Designing a minibinder against a Frankiaceae MerR-family regulator

The target was a transcriptional regulator of the MerR family from Frankiaceae, and the sequence used may represent just one domain of the protein. Its binding site was a mostly helical surface, with a hydrophobic patch bordered by charged side chains and loops.

Target sequence: MSNTQSIPSAPGAGGEVYQIGDVADKVTLSLRTTRFYAEAGILAAVGEDGTGTPLYDDEAVDRLLLIKKMKPLGFALEEMRALIDLRDEATSADAAPERRAELLERLETWIALGEEKLRSLEEQVRIAESFLGVLHDDAHRARRAAD

Starting binder, a 70-residue helical miniprotein: MSKEKITWEEVKAFYDAFVKSEDDDEEPFRELFAILRRAIESGDTSGFTPEQWERVKRFYRLFLAEEQEQ

Backbone model:
């Protein structure tokens, strides 16, 4: 049974809200890992239910989906937090033009870092393909010898 | 002697290992819990700022709750 059932938001808030278990289910992460990210300050609650349990919205889901993309690239927790904070600022409608220019420059640095990590993975793929080529050749040779 | 003091840099390395691990890999989580427990049980906060120490306590309480749910 899925924990994706939404809870109505407070008036004026808009959108669906979730408990942390629903967030974990939506992103296919364990409850433990999802709670860790909440405690680490990656997730921001948008309210509480009547028992004081924190509630989250789709932004929390989007943040965790971003984290899942950054993890295989080897980013540390502090880097994940820094990018999330940068994105929050960069999408704010209230940012002055000179602040937006600064935020864009920082985002360009992150793009360059991501491109470097992508290039590294692409090289690893090439090495893995070369290795598999060796194994396939060995198998082909072994089959011919058995004939 | 010199290895008895625990510092934030050591704890941070275990946080980073946990973050990089597979979601269902229990070993990095257990290692993080072990160093948090040692830090708390030692009572020596000299390797931490007050903010870092509060984070150590919060994460230790989080893991302790997970152990009791098993």
């Amino acid at each position: 049974m899925s924990n994706t059932q939404s809870i109505p938001s407070a008036p004026g808030a808009g959108g669906e809200v979730y408990q942390i278990g629903d967030v974990a289910d939506k992103v296919t992460l364990s409850l433990r890992t999802t709670r860790f990210y909440a405690e680490a300050g990656i997730l921001a609650a948008v309210g509480e239910d009547g028992t004081g349990t924190p509630l989250y919205d789709d932004e929390a889901v989007d943040r965790l989906l971003l984290i899942k993309k950054m993890k295989p690239l080897g980013f540390a927790l502090e880097e994940m937090r820094a990018l999330i904070d940068l994105r929050d600022e960069a999408t704010s409608a209230d940012a002055a033009p000179e602040r937006r220019a600064e935020l864009l420059e920082r985002l360009e640095t992150w793009i360059a870092l991501g491109e470097e990590k992508l290039r590294s993975l692409e090289e690893q793929v090439r090495i893995a393909e070369s290795f598999l080529g060796v194994l396939h050749d060995d198998a082909h040779r072994a089959r011919r010898a058995a004939d | 002697m010199s290895k008895e003091k625990i510092t934030w840099e050591e704890v941070k390395a275990f946080y980073d290992a946990f973050v990089k691990s597979e979601d269902d890999d229990e070993e990095p989580f257990r290692e993080l819990f072990a160093i948090l427990r040692r830090a708390i049980e030692s009572g020596d906060t000299s390797g931490f700022t007050p903010e870092q120490w509060e984070r150590v306590k919060r994460f230790y309480r989080l893991f302790l709750a997970e152990e009791q749910e098993q």

All structures described here were computed, and each outcome was an assessment of a modelled interface rather than a measurement.

In the starting model, binder residues Y15, F18, V19 and F59 gathered around target F36, with V19 also reaching target L77 and M80. In the loop after the binder's first helix, S21 made a backbone hydrogen bond to target K71, and D23 hydrogen-bonded to target S30 and T33. Salt bridges joined binder E26 to target R32, binder R58 to target E39, and binder E66 and E69 to target R35.

Each variant was made from, and compared with, the best design so far, called the incumbent. Mutations always refer to the binder.

1. K20Q and S21A, made together, outperformed the starting design in silico. At the end of helix 1, K20 had only grazed target K71, G74 and F75, whereas Q20 settled against G74 and hydrogen-bonded to the backbone of F75. In the adjoining binder loop, A21 kept the backbone hydrogen bond to target K71, and elsewhere binder D16 gained a hydrogen bond to the backbone of target L77. A neutral amide may have suited this exposed backbone better than a lysine did, but neither mutation was tested alone, so the credit could not be divided. Both were carried forward in the new incumbent.

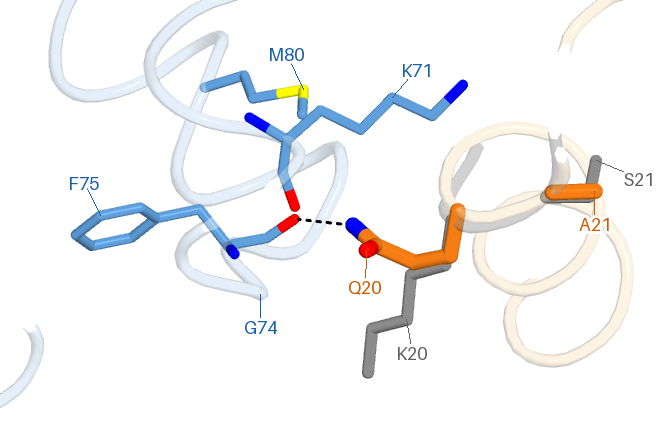
K20Q and S21A are shown with target K71, G74, F75 and M80, with old side chains in gray, new ones in orange and target residues in blue. In every panel, a dashed line is a polar contact in that particular model; the discussion ignores those that don't recur across predictions.

2. F29L underperformed the incumbent by a wide margin in silico. F29, in helix 2, had rested against target R32, and with leucine there the binder could not be placed reliably on the target. An aromatic ring offers an arginine a broad, flat surface that leucine cannot reproduce. Losing that surface, or disturbing the binder's own packing, might have caused the drop, but there were no dependable new contacts to inspect.

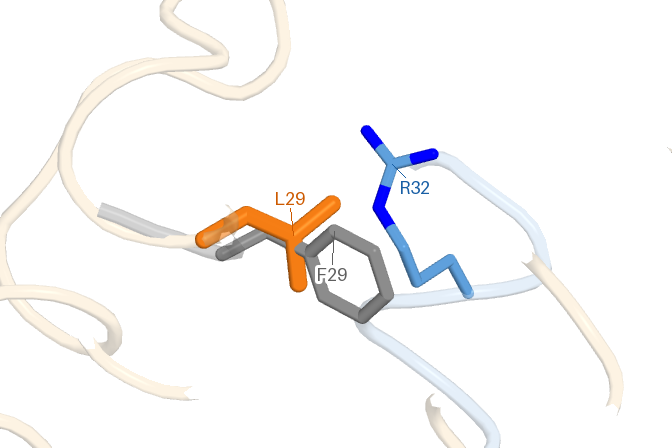
The F29L mutation is shown beside target R32.

3. V19Y also underperformed in silico. V19, in helix 1, had nestled among target F36, L77 and M80. Tyrosine kept F36 and L77, reached target Y37 and made hydrogen bonds involving backbone at target F36 and K71, but it gave up M80. Nearby, binder K12, D16 and Q20 lost their respective packing against target E78, hydrogen bond to L77 and packing against G74. The larger ring probably shifted the helix, costing more along its length than was gained locally.

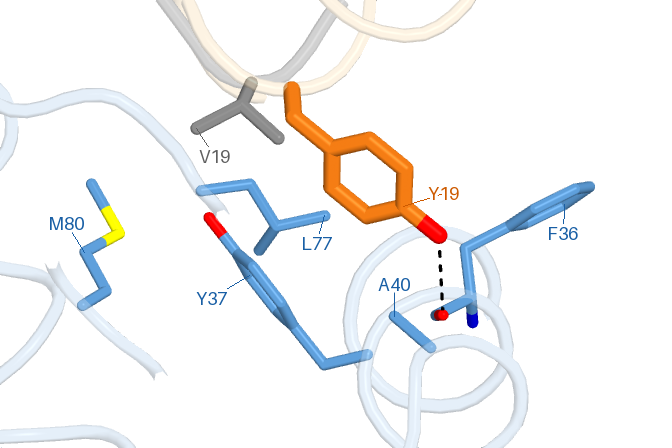
V19Y is shown among target F36, Y37, A40, L77 and M80.

4. With E66A, the variant underperformed the incumbent in silico. In the incumbent's helix 3, E66 lay against target R32 and formed a salt bridge with it. Alanine made no consistent contact with the target, and the hydrogen bond from binder D16 to target L77 disappeared too. A methyl group was presumably too short to reach the arginine, although this mutation could not separate the value of packing from that of charge.

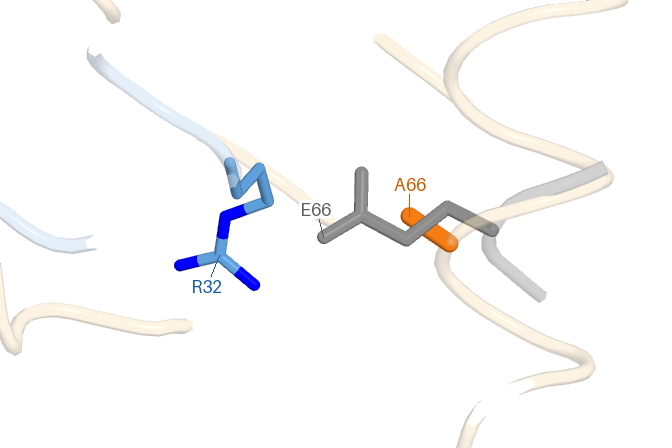
E66A is shown with target R32.

5. The Q20Y variant underperformed in silico, so glutamine stayed. Q20 had touched target G74 and hydrogen-bonded to the backbone of F75. Tyrosine lay against both and hydrogen-bonded to the backbones of target G74, F75 and A76, while binder V19 gained a backbone hydrogen bond to target K71. These richer contacts did not explain the result. One possible cost was the loss of the bond between binder D16 and target L77, which suggested that accommodating the ring changed how helix 1 sat.

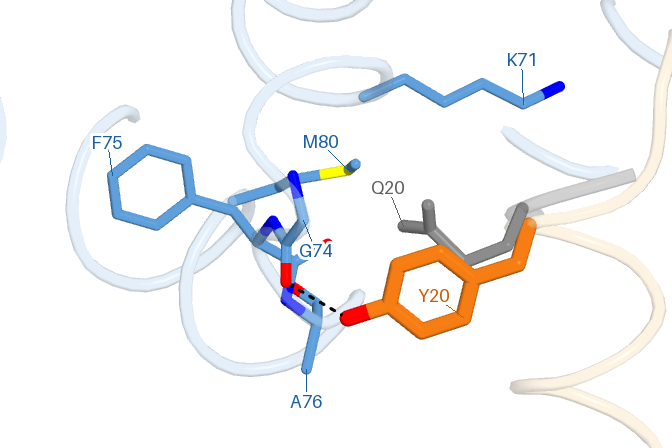
Q20Y is shown alongside target K71, G74, F75, A76 and M80.

6. F18Y performed about level with the incumbent in silico and was not adopted. F18, in helix 1, had leaned on target R32 and F36. Tyrosine preserved the F36 contact and replaced the packing against R32 with hydrogen bonds to target R32 and T33. The ring common to both residues probably did the useful work. New hydrogen bonds can bring little net benefit when their partners must first give up bonds to water.

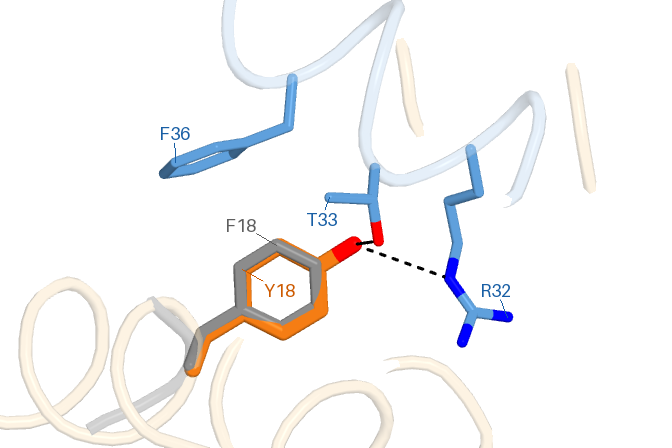
F18Y is shown with target R32, T33 and F36.

7. K12R made no appreciable difference in silico, and lysine was retained. K12, in helix 1, had lain against target E78, while arginine only brushed it. Both side chains are positive, so a general attraction to the glutamate may have survived the looser contact, or the position may simply have contributed little.

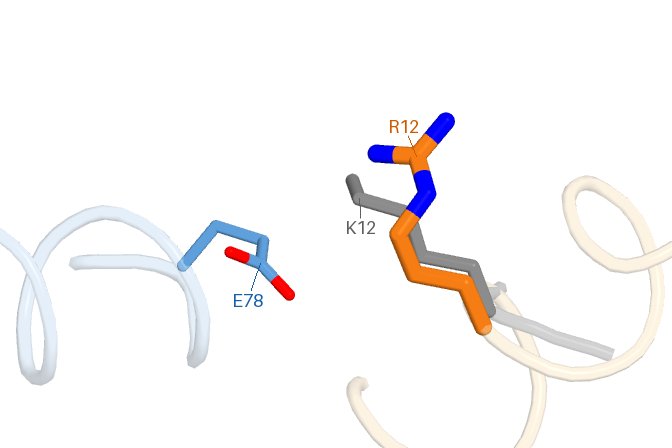
K12R is shown next to target E78.

8. E26F underperformed severely in silico. E26, in helix 2, had formed a salt bridge with target R32, and the phenylalanine variant yielded no trustworthy arrangement of the complex. The mutation removed a complementary charge and put a bulky hydrophobic group in a polar setting. Either change could have been responsible, though the result was consistent with the salt bridge helping to position the binder.

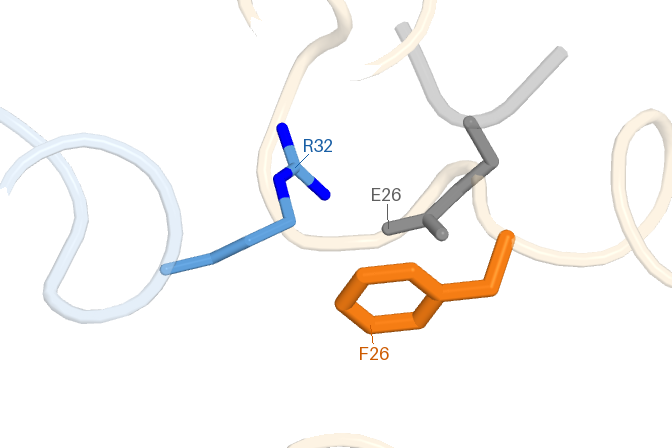
E26F is shown beside target R32.

9. The combination of F18V and F59L underperformed the incumbent in silico. In helix 1, V18 still touched target F36 but no longer reached R32. In helix 3, F59 had covered target F36, E39 and A40, whereas L59 met only E39. Binder K12 and D16 also lost their contacts with target E78 and L77, and binder R55 moved away from the like-charged target R81. The smaller side chains probably left the surface around target F36 underfilled, but the loss could not be assigned to either mutation alone.

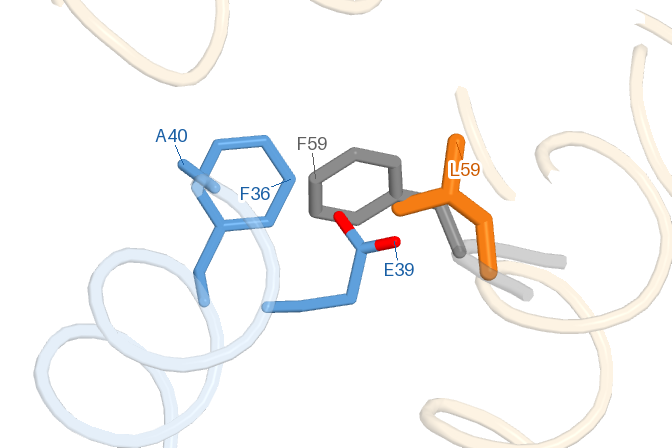
The F59L mutation is shown with target F36, E39 and A40.

10. For D23R, the underperformance in silico was large. D23, in the loop after helix 1, had tucked against target L29 and S30, hydrogen-bonding to the S30 backbone and to the side chains of S30 and T33. With arginine, the prediction did not settle on a credible binding mode. A short carboxylate is well suited to accepting hydrogen bonds from backbone amides and hydroxyls. Arginine is long, positive and a donor, so it probably could not serve the same partners.

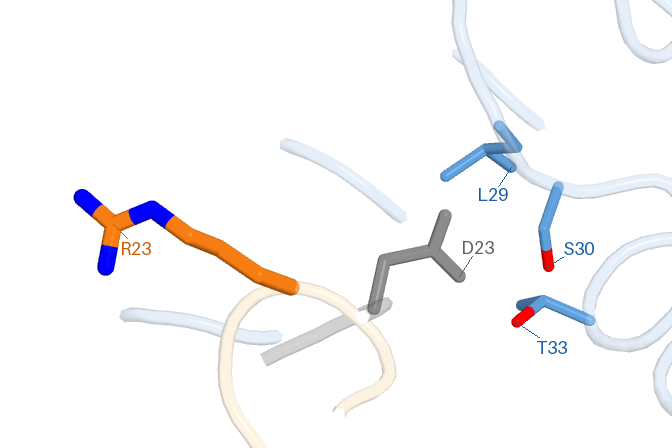
D23R is shown with target L29, S30 and T33.

11. V19Q underperformed in silico, leaving valine in place. Of valine's hydrophobic partners, target F36, L77 and M80, glutamine retained only M80, although it added a backbone hydrogen bond to target K71. Binder K12 and D16 again lost hold of target E78 and L77, and binder R55 drew away from target R81. Taken with V19Y, this suggested that the position needed a side chain that was both compact and nonpolar.

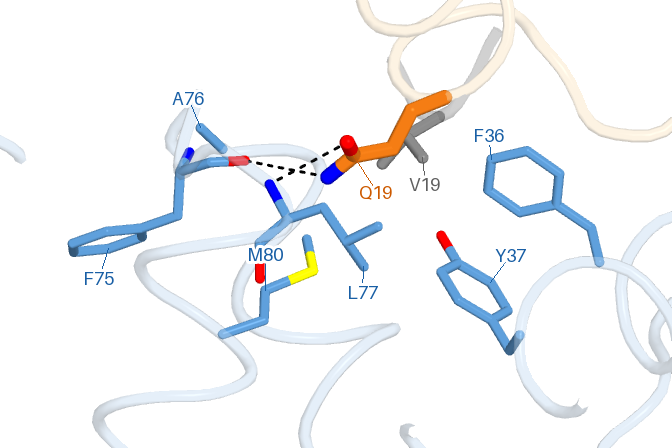
V19Q is shown among target F36, Y37, F75, A76, L77 and M80.

12. The F18E variant greatly underperformed the incumbent in silico. Phenylalanine had packed against target R32 and F36, but no reliable complex emerged with glutamate. Although an acid might seem a good partner for R32, it would also have placed a charge against the ring of F36. Since tyrosine had been tolerated here, the likely problem was the exchange of an aromatic surface for a charge that was costly to bury.

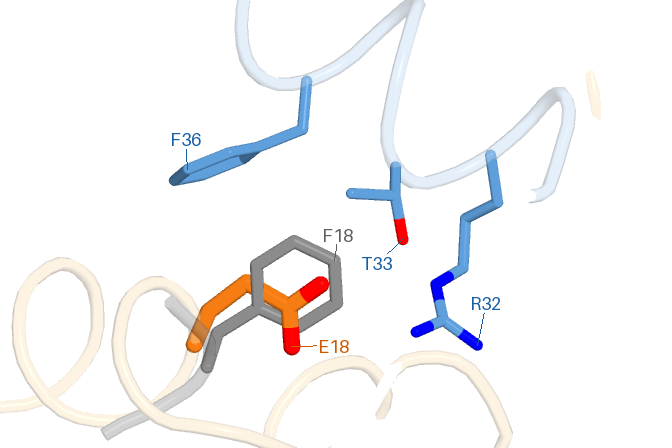
F18E is shown near target R32, T33 and F36.

13. R55E outperformed the incumbent in silico. R55, in helix 3, had sat close to target R81, bringing positive charges together. Glutamate formed a salt bridge with that same arginine. Turning a repulsion into an attraction was the most likely source of the gain, and no other mutation accompanied it. R55E joined K20Q and S21A in the new incumbent.

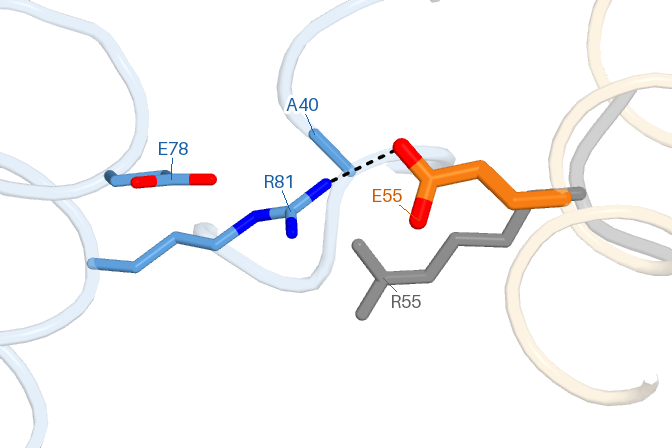
R55E is shown with target A40, E78 and R81.

14. With Y15M, the variant outperformed the updated incumbent in silico and replaced it. Y15, in helix 1, had contacted target F36, and methionine kept that contact while also reaching target L77. Its flexible, nonpolar chain may have followed the surface between these residues more closely than a rigid ring could.

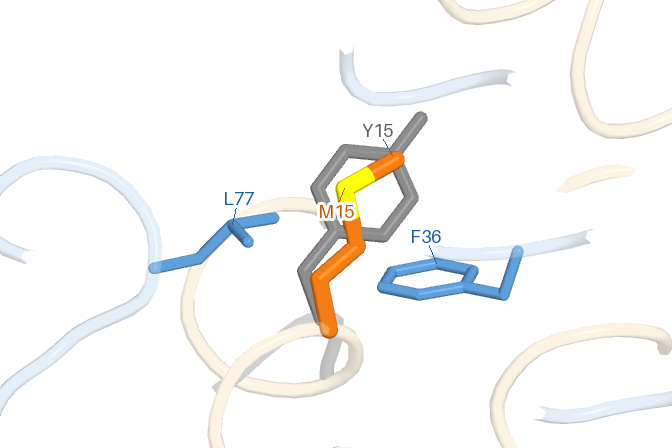
Y15M is shown beside target F36 and L77.

15. E66Q roughly matched the incumbent in silico and was not carried forward. By this stage, binder E66 packed against and formed salt bridges with both target R32 and R35. Glutamine retained only the packing against R32. Because alanine had underperformed at this position in an earlier incumbent, a side chain long enough to meet R32 appeared to matter more than the negative charge.

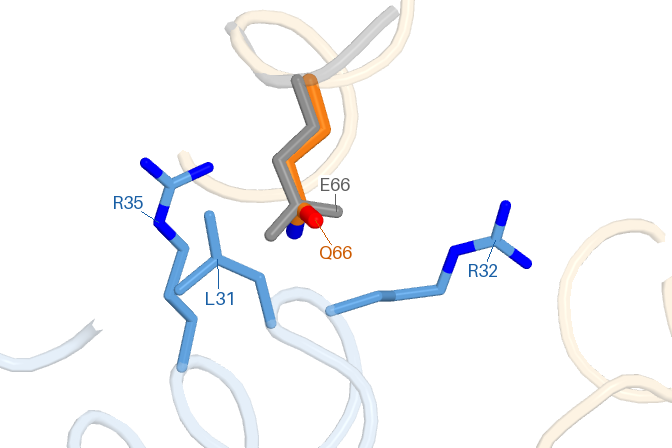
E66Q is shown with target L31, R32 and R35.

16. F59W underperformed in silico, and phenylalanine was kept. Tryptophan contacted the same target residues, F36, E39 and A40, so its own contacts offered no explanation. Binder M15, however, lost its packing against target L77. The larger ring may have crowded the cluster around target F36 and displaced a neighbor.

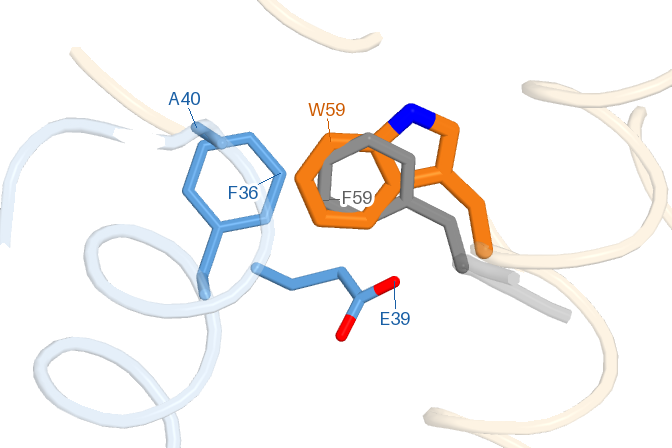
F59W is shown against target F36, E39 and A40.

The best design overall was variant 14, which carried Y15M, K20Q, S21A and R55E. It far outperformed the starting design in silico, and its interface was predicted with confidence.

Final binder sequence: MSKEKITWEEVKAFMDAFVQAEDDDEEPFRELFAILRRAIESGDTSGFTPEQWEEVKRFYRLFLAEEQEQ

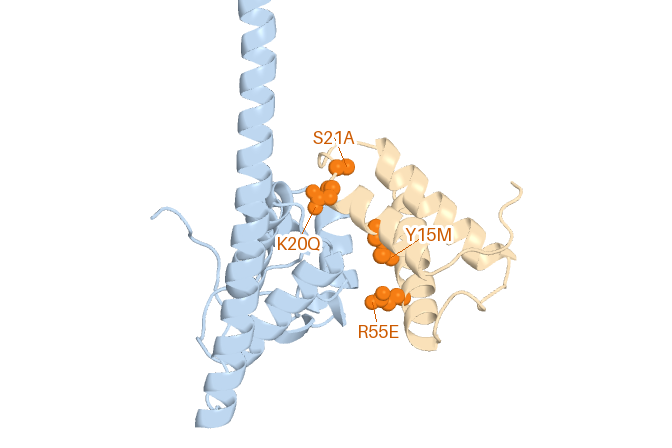
The whole final complex is shown with the target in pale blue, the binder in pale orange and the side chains that differ from the start as orange spheres.

The predictions favored a closely fitted hydrophobic center over target F36, L77 and M80. On the binder, this meant a flexible methionine at 15, an aromatic ring at 18, a compact valine at 19 and phenylalanine at 59, with F63 also touching target F36 in the final model. Extra bulk at 19 or 59, a polar side chain at 19, a negative charge at 18, and shrinking 18 and 59 together were all disfavored.

Along the target's loops, the models favored an aspartate at binder position 23 to meet target S30 and T33. They also favored glutamine at 20, introduced with alanine at 21, to meet the backbone of target F75, and preferred it to tyrosine. The hydrogen bond from binder D16 to target L77 vanished in several underperforming variants, making it a plausible sign of a well-seated first helix.

Around the charged rim, the predictions favored binder E26 and an aromatic F29 beside target R32, and an acid rather than a base at binder position 55, opposite target R81. Binder position 66 accepted glutamate or glutamine but fared worse with alanine, and position 12 accepted lysine or arginine. The contacts from binder R58, L62 and E69 to target R35 and E39 persisted but were never tested by mutation. The largest predicted losses came from F18E, D23R, E26F and F29L, so the models most strongly favored preserving the rings at 18 and 29 and the acids at 23 and 26.